# Side-chain swaps in a nanobody against a pentatricopeptide repeat protein

The target is a pentatricopeptide repeat-containing protein from asterids; the sequence used may be one domain of it.

Target sequence: MVRNGFLPDVKNCNRILRLLRDRDLVGKAREVYEMMGPFGIKPTIVTYNTMLDSFCKEGNVQQALDLLLEMQRRGCHPNDVTFNVLINGLSKKGDFEEAKELIGIW

Starting nanobody, the first baseline: QVQLQESGGGLVQAGGSLRLSCAASAATFSSELMGWYRQAPGKERAAAAAANSDGFTAAADSVKGRFTISRDNAKNTVYLQMNSLKPEDTAVYYCAAQAGRFSFDYYWGQGTQVTVSS

A model of the two together, with the target as the first chain:
């Protein structure tokens, strides 16, 4: 995955994450995200939103909420895409009270 | 609190091998990502290899093909098999474990010295 002197930049990581999301390969997407840190690739808002979308599509809302907390802890503030992804995921899962609370924060 | 204990460092001739071990001490500890970092004199600490709990691994290009990371999830232990060692591999090697799910913060061991003589 990583080569000396040819580390993928965050744009390439985000492109891969989107492809994996669109193919419902959330396990592989998580692997890419996990290796970004050790190898010095800083996530962006696009990174987080793509991963949040992948977790929500899988129905794993708890992992999405855990990632949202980490995103905020690292100073990356949720935007409209972030909230839309989470609200759609919560609504599809039937967690309407949680979705309503998230809309209130937005 | 998680404590990490490294072992297996020492002095070895160029071309030789060493196997590093690192065990996490907390009974309830479970880390999604564990790894080995190294810091050579005058340089910043950098990742050598990392492994997640599902068996996915990655290694820095400078050690690819020579270093193999593995882990035993039942023991919360990570290993680094270091082959074909070179003098430039001389460094303090640190075990690291992810501090929380999705976190880029780590618990760190105290480090073990690896010295490769020519």

Every structure and every outcome described here comes from a computer model, and none has been measured in a laboratory. Residues are numbered sequentially along each chain as shown.

## 1. Glu32→His

Glu32→His is predicted to leave binding to the target about unchanged, so the baseline stays as it is. Glu32, in CDR1 of the binder, forms a salt bridge with target Arg30 but also sits close to target Glu34, which carries the same charge. His32 settles on nothing in the target, and the salt bridge between binder Arg101 and target Asp66 disappears as well. One plausible reading is that losing the attraction to Arg30 is offset by losing the repulsion from Glu34.

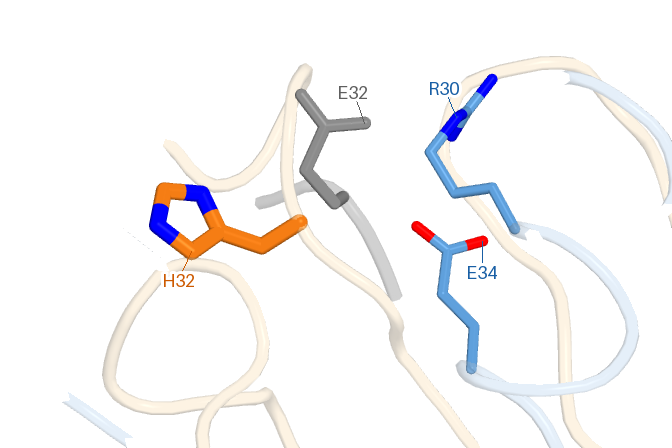
Close-up of Glu32→His, with the old side chain in gray, the new one in orange, and target residues Arg30 and Glu34 in blue. Throughout, dashed lines are the polar contacts of just the one model drawn; some don't hold up in repeat predictions, and the text doesn't count them.

## 2. Leu33→Tyr + Ala50→Pro

Swapping in Leu33→Tyr + Ala50→Pro is predicted to leave the binder a far weaker binder of the target, and the baseline is kept. Leu33 in CDR1 and Ala50 in CDR2 both pack against target Met35 and Pro38, a small greasy patch. With the two swaps in place, the model no longer positions either residue reliably, so their new contacts cannot be read. Tyrosine's extra bulk and proline's rigidity may both be poorly tolerated here, but the round cannot say which matters more.

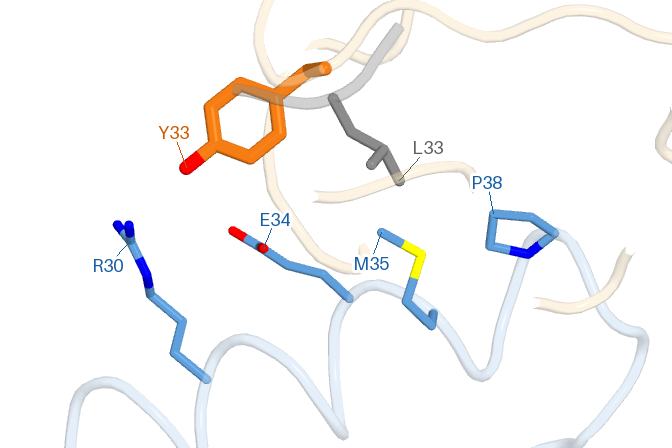
Close-up of Leu33→Tyr, laid onto the earlier design's pose, with target residues Arg30, Glu34, Met35 and Pro38.

## 3. Phe102→Tyr + Asp105→Arg

It is Phe102→Tyr + Asp105→Arg that is being evaluated, and the resulting binder is predicted to be a looser binder of the target than the baseline, which stands. Both residues are in CDR3. Phe102 packs against target Arg30, Tyr33, Phe55, Gln63, Asp66, Leu67 and Glu70, while its backbone hydrogen-bonds to Tyr33. Tyr102 keeps all of this except the packing on Glu70, and adds a hydrogen bond to Gln63. Asp105 forms salt bridges with target Arg73 and Arg74; Arg105 instead lies near Arg73 with a matching positive charge. That charge reversal probably contributes to the loss, though the pair leaves the share of each swap open.

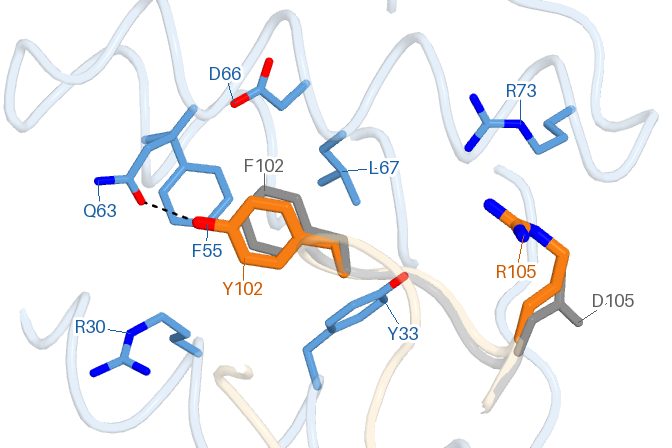
Close-up of Phe102→Tyr and Asp105→Arg with target residues Arg30, Tyr33, Phe55, Gln63, Asp66, Leu67 and Arg73.

## 4. Tyr106→Trp

Tyr106→Trp is predicted to leave binding to the target about unchanged, and the baseline carries on as before. Tyr106, in CDR3, only grazes target Pro38. The larger Trp106 packs against that proline properly, yet the prediction does not improve. The contacts alone do not explain why the added packing brings no benefit.

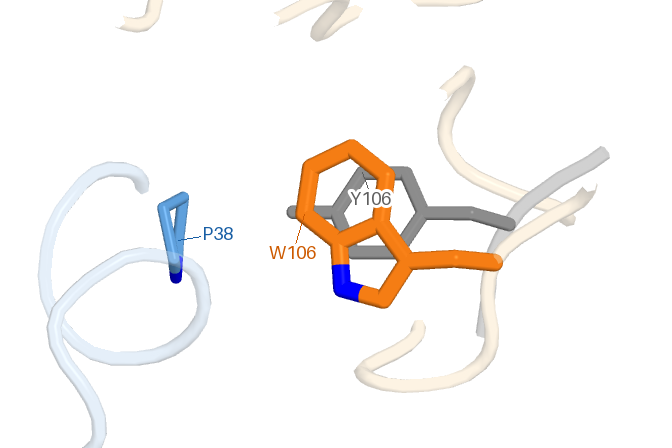
Close-up of Tyr106→Trp with target residue Pro38.

## 5. Phe56→Gln

Swapping in Phe56→Gln is predicted to leave the binder a weaker binder of the target, so the baseline is retained. Phe56, in CDR2, packs against target Glu31 and Met35. Gln56 still rests on Glu31 but gives up Met35. Since this is a single swap, the loss belongs to position 56, and the likely reason is that a polar amide is a poor substitute for an aromatic ring beside a hydrophobic methionine.

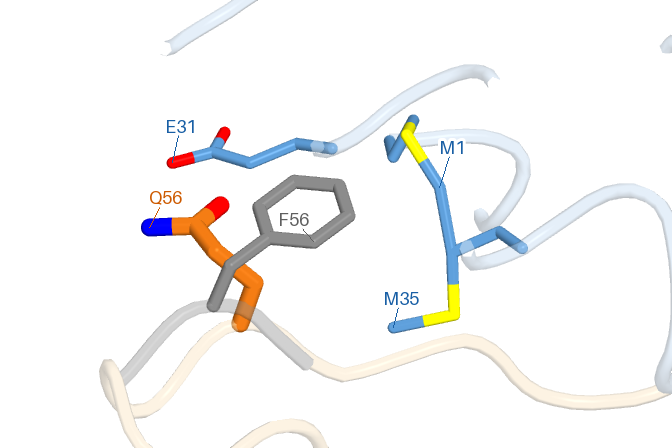
Close-up of Phe56→Gln with target residues Met1, Glu31 and Met35.

## 6. Phe104→Met

It is Phe104→Met that is being evaluated, and the resulting binder is predicted to be about as tight a binder of the target as the baseline, which does not change. Phe104, in CDR3, packs against target Tyr33, Met36, Gly37, Pro43 and Arg74. Met104 keeps all of these except Met36, and its backbone gains a hydrogen bond to target Glu70. Methionine is also long and hydrophobic, which may be why it can stand in for phenylalanine.

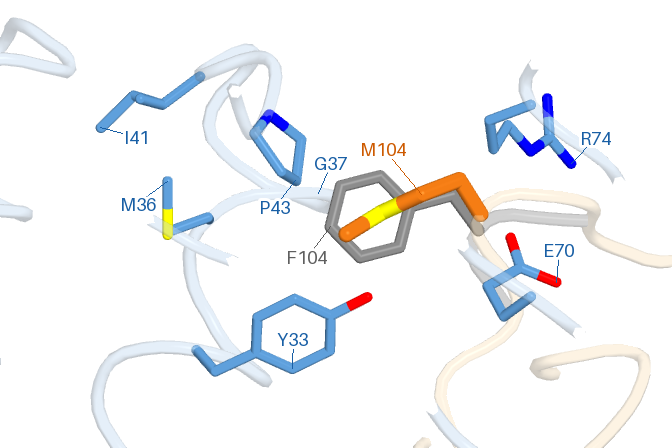
Close-up of Phe104→Met with target residues Tyr33, Met36, Gly37, Ile41, Pro43, Glu70 and Arg74.

## 7. Phe102→His

Phe102→His is predicted to weaken binding to the target, and the baseline remains in place. His102 keeps the backbone hydrogen bond to target Tyr33 and the packing on Phe55, Asp66 and Leu67, and its side chain hydrogen-bonds to the backbone of Gln63. It gives up the packing on Arg30, Tyr33, Gln63 and Glu70. Elsewhere, binder Phe56 now packs on target Val2, Lys64 on Asn4 and Arg101 on Gln63, but these gains do not rescue the prediction. Histidine is smaller and more polar than phenylalanine, so it probably fills this site less well.

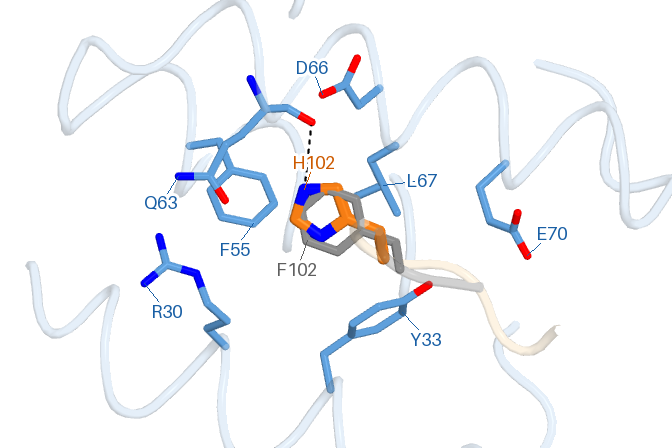
Close-up of Phe102→His with target residues Arg30, Tyr33, Phe55, Gln63, Asp66, Leu67 and Glu70.

## 8. Phe56→Asn + Ala59→Phe

Swapping in Phe56→Asn + Ala59→Phe is predicted to leave the binder a weaker binder of the target, and the baseline is unchanged. Both positions are in CDR2. Phe56 packs against target Glu31 and Met35, whereas Ala59 merely brushes Val2 and Phe39. Neither new side chain is placed with any certainty. Losing the aromatic ring at 56 fits the earlier glutamine result, but the bulk added at 59 may matter too, and the pair does not separate them.

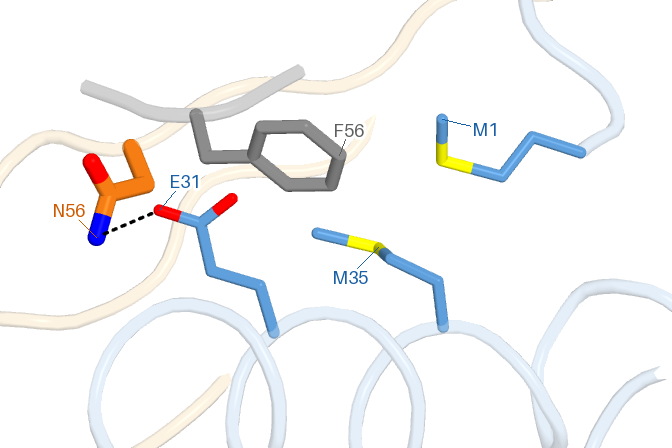
Close-up of Phe56→Asn with target residues Met1, Glu31 and Met35.

## 9. Ala50→Tyr + Phe56→His

It is Ala50→Tyr + Phe56→His that is being evaluated, and the resulting binder is predicted to be a looser binder of the target than the baseline, which is kept. Ala50 packs against target Met35 and Pro38, and Phe56 against Glu31 and Met35, so both swaps bear on the same methionine. The model gives no dependable position for either replacement. A large ring at 50 and a more polar one at 56 could each disturb this hydrophobic area, and the blame cannot be divided.

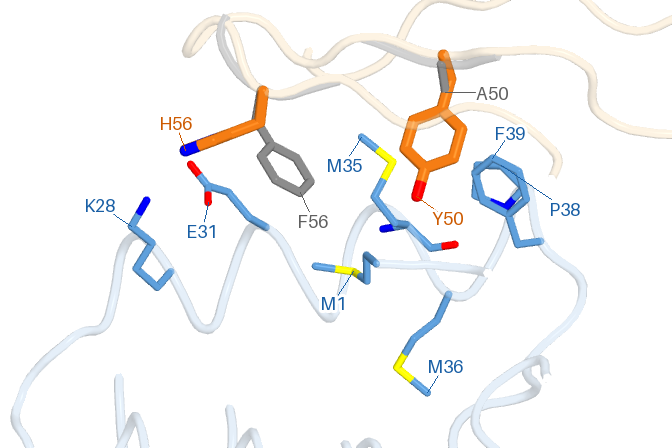
Close-up of Phe56→His and Ala50→Tyr, laid onto the earlier design's pose, with target residues Met1, Lys28, Glu31, Met35, Met36, Pro38 and Phe39.

## 10. Arg101→Asn

Arg101→Asn is predicted to strengthen binding to the target, and the design carrying it becomes the new baseline. Arg101, in CDR3, packs against target Asp66 and forms a salt bridge with it. Asn101 still packs there, and now hydrogen-bonds to Arg30, Gln63 and Asp66. The change has costs: binder Asp54 loses its salt bridge with target Arg30, and Asp105 loses the one with Arg73. A likely reason for the gain is that a neutral amide can hydrogen-bond with positive, negative and uncharged neighbors alike.

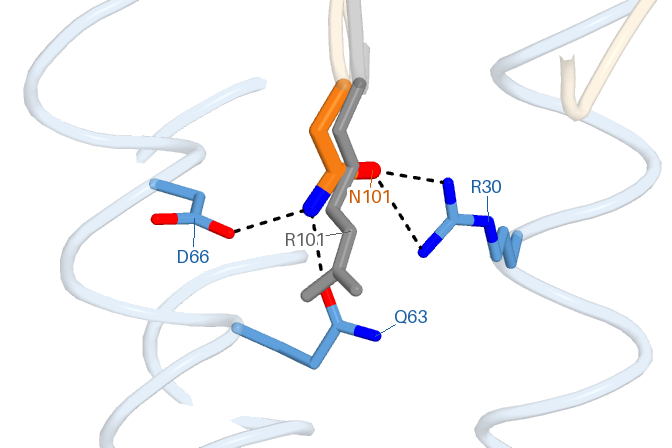
Close-up of Arg101→Asn with target residues Arg30, Gln63 and Asp66.

## 11. Ala59→Val + Phe104→Val

Swapping in Ala59→Val + Phe104→Val is predicted to leave the binder a weaker binder of the target, so the Asn101 design remains the baseline. Residue 59 makes only glancing contact with the target before and after. At 104 the change is larger: Phe104 packs against target Tyr33, Met36, Gly37 and Pro43, while Val104 packs only on Arg74 and gains a backbone hydrogen bond to Glu70. In addition, the backbone of binder Phe102 trades its hydrogen bond to Tyr33 for one to Arg74, and Leu33 no longer packs on Glu34. Valine is probably too small to fill the space at 104, although the swap at 59 is not ruled out as a contributor.

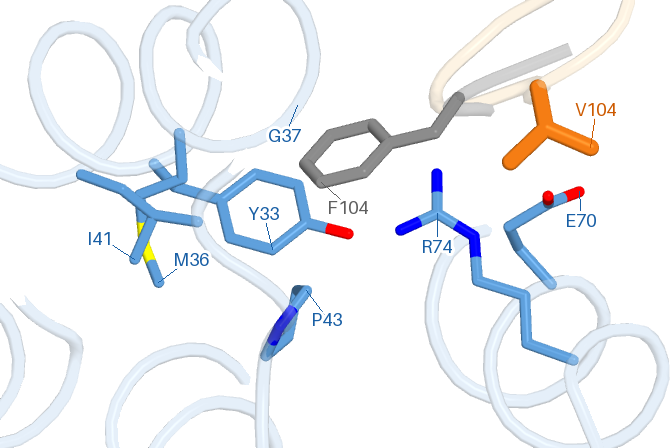
Close-up of Phe104→Val with target residues Tyr33, Met36, Gly37, Ile41, Pro43, Glu70 and Arg74.

## 12. Asp54→Ser + Thr57→Asp

It is Asp54→Ser + Thr57→Asp that is being evaluated, and the resulting binder is predicted to be a tighter binder of the target than the baseline; it takes over that role. Both positions are in CDR2. In the Asn101 design, Asp54 sits near target Glu31, negative beside negative, whereas Ser54 hydrogen-bonds to Glu31. Residue 57 only skims the target in either form. Nearby, binder Asn52 now packs on Glu31, Gln98 hydrogen-bonds to Glu34, and Glu32 is no longer crowded against Glu34. Removing the like charge at 54 is a reasonable explanation, but the swaps arrive together and Thr57→Asp may share in the gain.

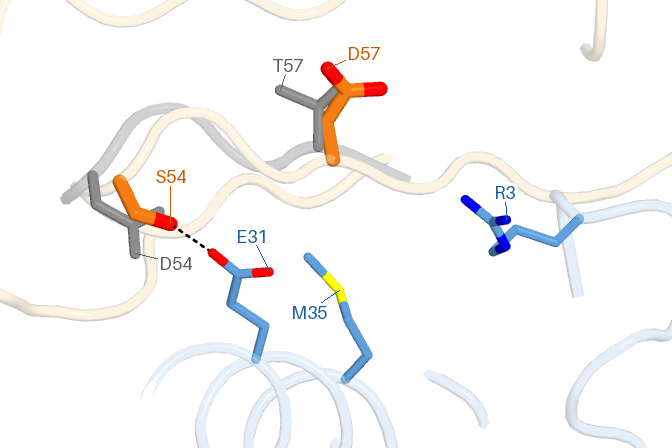
Close-up of Thr57→Asp and Asp54→Ser with target residues Arg3, Glu31 and Met35.

## 13. Glu32→Pro + Ala58→Ile

Glu32→Pro + Ala58→Ile is predicted to weaken binding to the target by a large margin, and the baseline holds. Glu32 packs on target Arg30, which Pro32 scarcely touches. Ala58, in CDR2, packs on target Val2, Met35 and Phe39; Ile58 keeps the last two. Binder Ser103 gains a hydrogen bond to Arg73, but Ala50 loses its packing on both Met35 and Pro38, and Asn52 loses Glu31. The larger isoleucine may be crowding its surroundings, though the proline could be equally responsible.

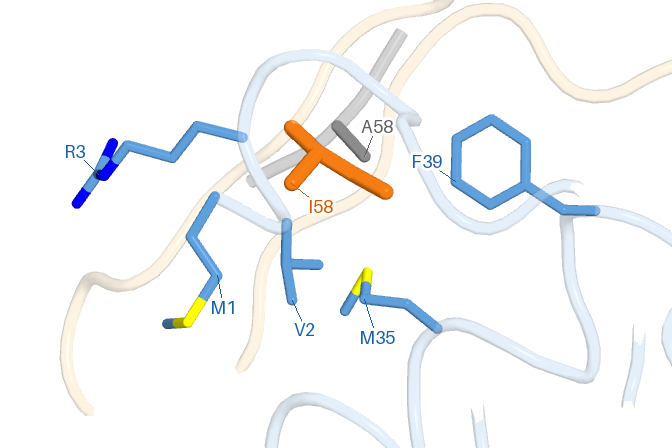
Close-up of Ala58→Ile with target residues Met1, Val2, Arg3, Met35 and Phe39.

## 14. Asn101→His + Phe102→Glu

Swapping in Asn101→His + Phe102→Glu is predicted to leave the binder a far weaker binder of the target, and the baseline is retained. Asn101 supplies hydrogen bonds to target Arg30, Gln63 and Asp66, and Phe102 packs broadly beside it. Neither replacement is positioned with confidence. A negative glutamate is likely unwelcome where phenylalanine packs on Leu67 and near acidic Asp66 and Glu70, but the part played by His101 remains unknown.

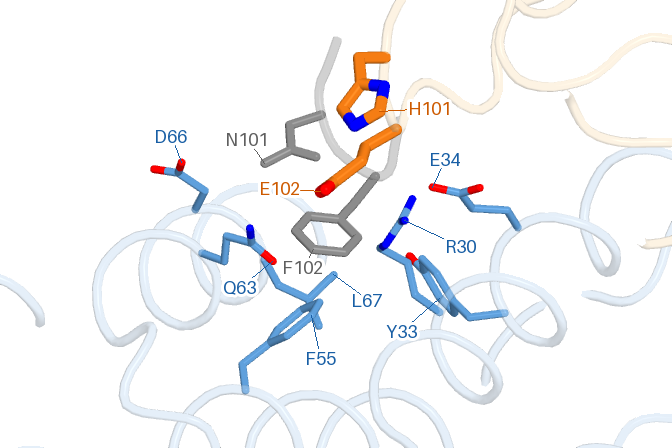
Close-up of Phe102→Glu and Asn101→His with target residues Arg30, Tyr33, Glu34, Phe55, Gln63, Asp66 and Leu67.

## 15. Phe104→Tyr

It is Phe104→Tyr that is being evaluated, and the resulting binder is predicted to be a far looser binder of the target than the baseline, which stays. Tyr104 keeps Gly37 and Pro43, adds packing on Arg74 and a backbone hydrogen bond to Glu70, but loses Tyr33 and Met36. The disturbance spreads: binder Glu32 leaves Arg30 and ends up near like-charged Glu34, Leu33 loses Glu34, and Asn52 exchanges its packing on Glu31 for a hydrogen bond to Glu34. The added hydroxyl probably makes the side chain too polar for this largely hydrophobic spot.

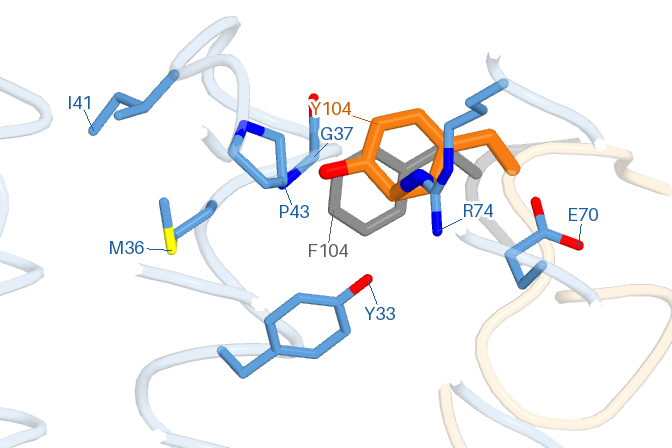
Close-up of Phe104→Tyr with target residues Tyr33, Met36, Gly37, Ile41, Pro43, Glu70 and Arg74.

## 16. Ala50→Trp + Ala59→Tyr

Ala50→Trp + Ala59→Tyr is predicted to weaken binding to the target, and the baseline does not move. Trp50 packs on the same target residues as Ala50, Met35 and Pro38, while Tyr59 finds no lasting partner. The visible losses are elsewhere: binder Glu32 swaps Arg30 for the neighborhood of like-charged Glu34, Asn52 loses its packing on Glu31, and Ser54 loses its hydrogen bond to that residue. Two much larger side chains may be shifting the loops, but neither can be singled out.

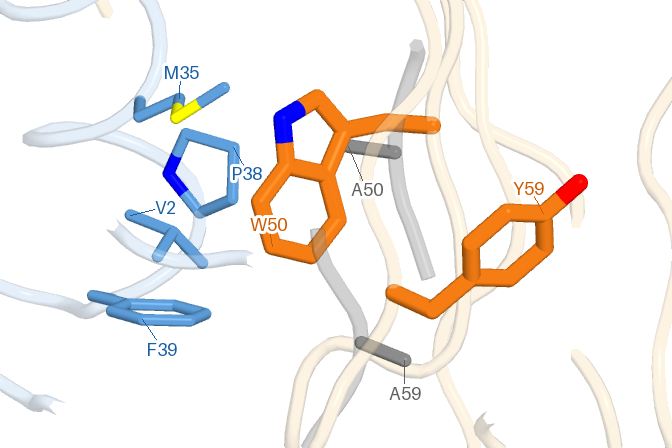
Close-up of Ala50→Trp and Ala59→Tyr with target residues Val2, Met35, Pro38 and Phe39.

## 17. Asp57→Tyr

Swapping in Asp57→Tyr is predicted to leave the binder a weaker binder of the target, so the baseline persists. Asp57 just touches target Val2 and Met35; Tyr57 just touches Met1, Arg3 and Met35. Those direct contacts do not explain the loss. It coincides with missing packing elsewhere, from binder Glu32 on Arg30, Ala50 on Met35 and Asn52 on Glu31, perhaps because the bulkier residue disturbs its neighbors.

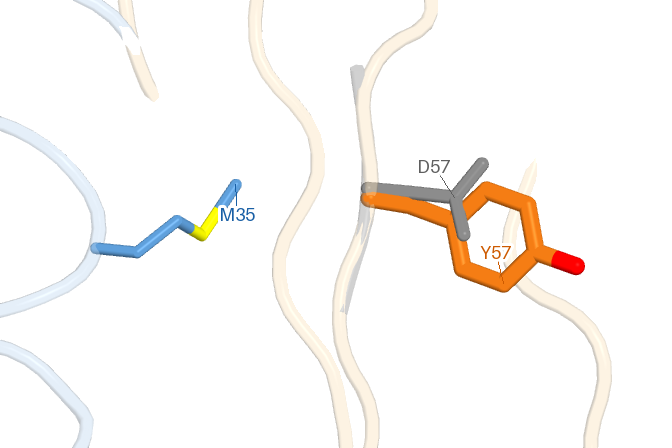
Close-up of Asp57→Tyr with target residue Met35.

## 18. Phe102→Gly

It is Phe102→Gly that is being evaluated, and the resulting binder is predicted to be a far looser binder of the target than the baseline, which is kept. Glycine has no side chain to replace the ring that packs on target Arg30, Tyr33, Phe55, Gln63, Asp66, Leu67 and Glu70, and the model cannot place residue 102 reliably. Loss of that packing is the likely cause, and with only one swap made, the effect belongs to this position.

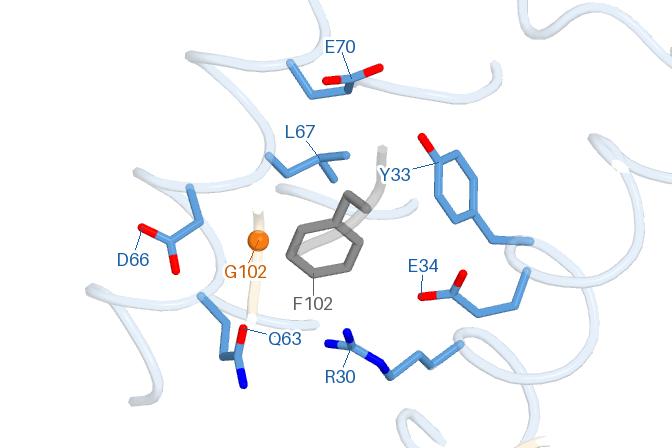
Close-up of Phe102→Gly, laid onto the earlier design's pose, with target residues Arg30, Tyr33, Glu34, Gln63, Asp66, Leu67 and Glu70.

## 19. Glu32→Leu + Phe102→Tyr

Glu32→Leu + Phe102→Tyr is predicted to weaken binding to the target by a large margin, and the baseline survives. Leu32 has no stable contact, where Glu32 packs on target Arg30. Tyr102 keeps its backbone hydrogen bond to Tyr33 and its packing on Tyr33, Phe55, Asp66 and Leu67, but loses Arg30, Gln63 and Glu70. Binder Leu33 also loses Met35, Ser54 loses its hydrogen bond to Glu31, and Asn52 turns from packing on Glu31 to hydrogen-bonding with Glu34. Leucine cannot offer Arg30 a negative charge, which may hurt, but tyrosine's share is not isolated.

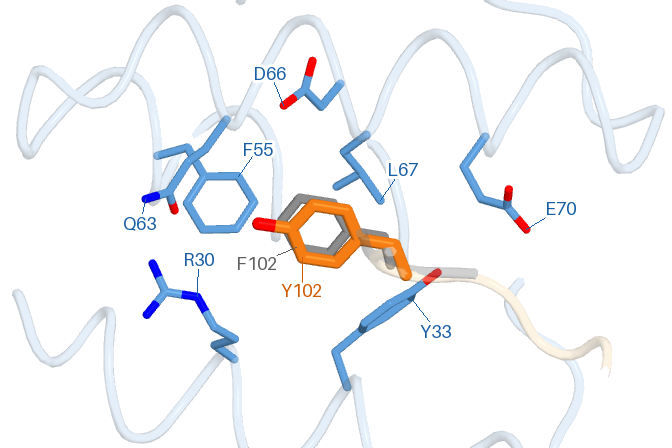
Close-up of Phe102→Tyr with target residues Arg30, Tyr33, Phe55, Gln63, Asp66, Leu67 and Glu70.

## The resulting design

The best design overall is the baseline set in round 12. It differs from the starting nanobody by Arg101→Asn, Asp54→Ser and Thr57→Asp, and is predicted to bind far better than the start, with moderate confidence in its modelled interface.

Final nanobody sequence: QVQLQESGGGLVQAGGSLRLSCAASAATFSSELMGWYRQAPGKERAAAAAANSSGFDAAADSVKGRFTISRDNAKNTVYLQMNSLKPEDTAVYYCAAQAGNFSFDYYWGQGTQVTVSS

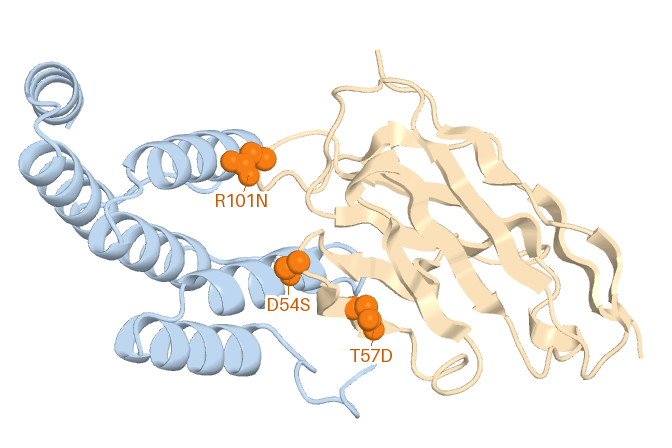
The whole final complex, with the target in pale blue, the binder in pale orange, and the side chains that differ from the start as orange spheres.

## What this target wants from a binder

The predictions favor a binder whose CDR3 carries a phenylalanine at 102, set among target Arg30, Tyr33, Phe55, Gln63, Asp66, Leu67 and Glu70. Histidine and glycine each lose on their own there, and tyrosine and glutamate lose in pairs. Position 104 favors a large, hydrophobic side chain: phenylalanine and methionine come out about level, tyrosine does far worse, and valine loses alongside another swap. Between them in importance and sequence lies no simple rule, but at 101 a small neutral amide that hydrogen-bonds to Arg30, Gln63 and Asp66 is favored over arginine.

In CDR2, the predictions favor phenylalanine at 56, against Met35 and Glu31; glutamine loses alone, and asparagine and histidine lose in pairs. Small alanines at 50, 58 and 59 look preferable, since every larger residue tried there belongs to a losing combination, but none is tested alone. Serine at 54 looks better suited than aspartate to the acidic surface around Glu31, with the caveat that it arrives with Asp57. Tyrosine at 57 is disfavored.

Charge calls for care because Arg30, Arg73 and Arg74 lie close to Glu31, Glu34, Asp66 and Glu70. An acidic residue at 105 suits the arginines, and arginine there appears in a losing pair. Glutamate at 32 is useful but not clearly essential: histidine matches it in the starting design, while proline and leucine appear only in pairs that do far worse. What the predictions advise against is polar or undersized replacements at the aromatic anchors, added bulk along the CDR2 alanines, and like charges facing each other. Extra contact is no guarantee either, as tryptophan at 106 shows.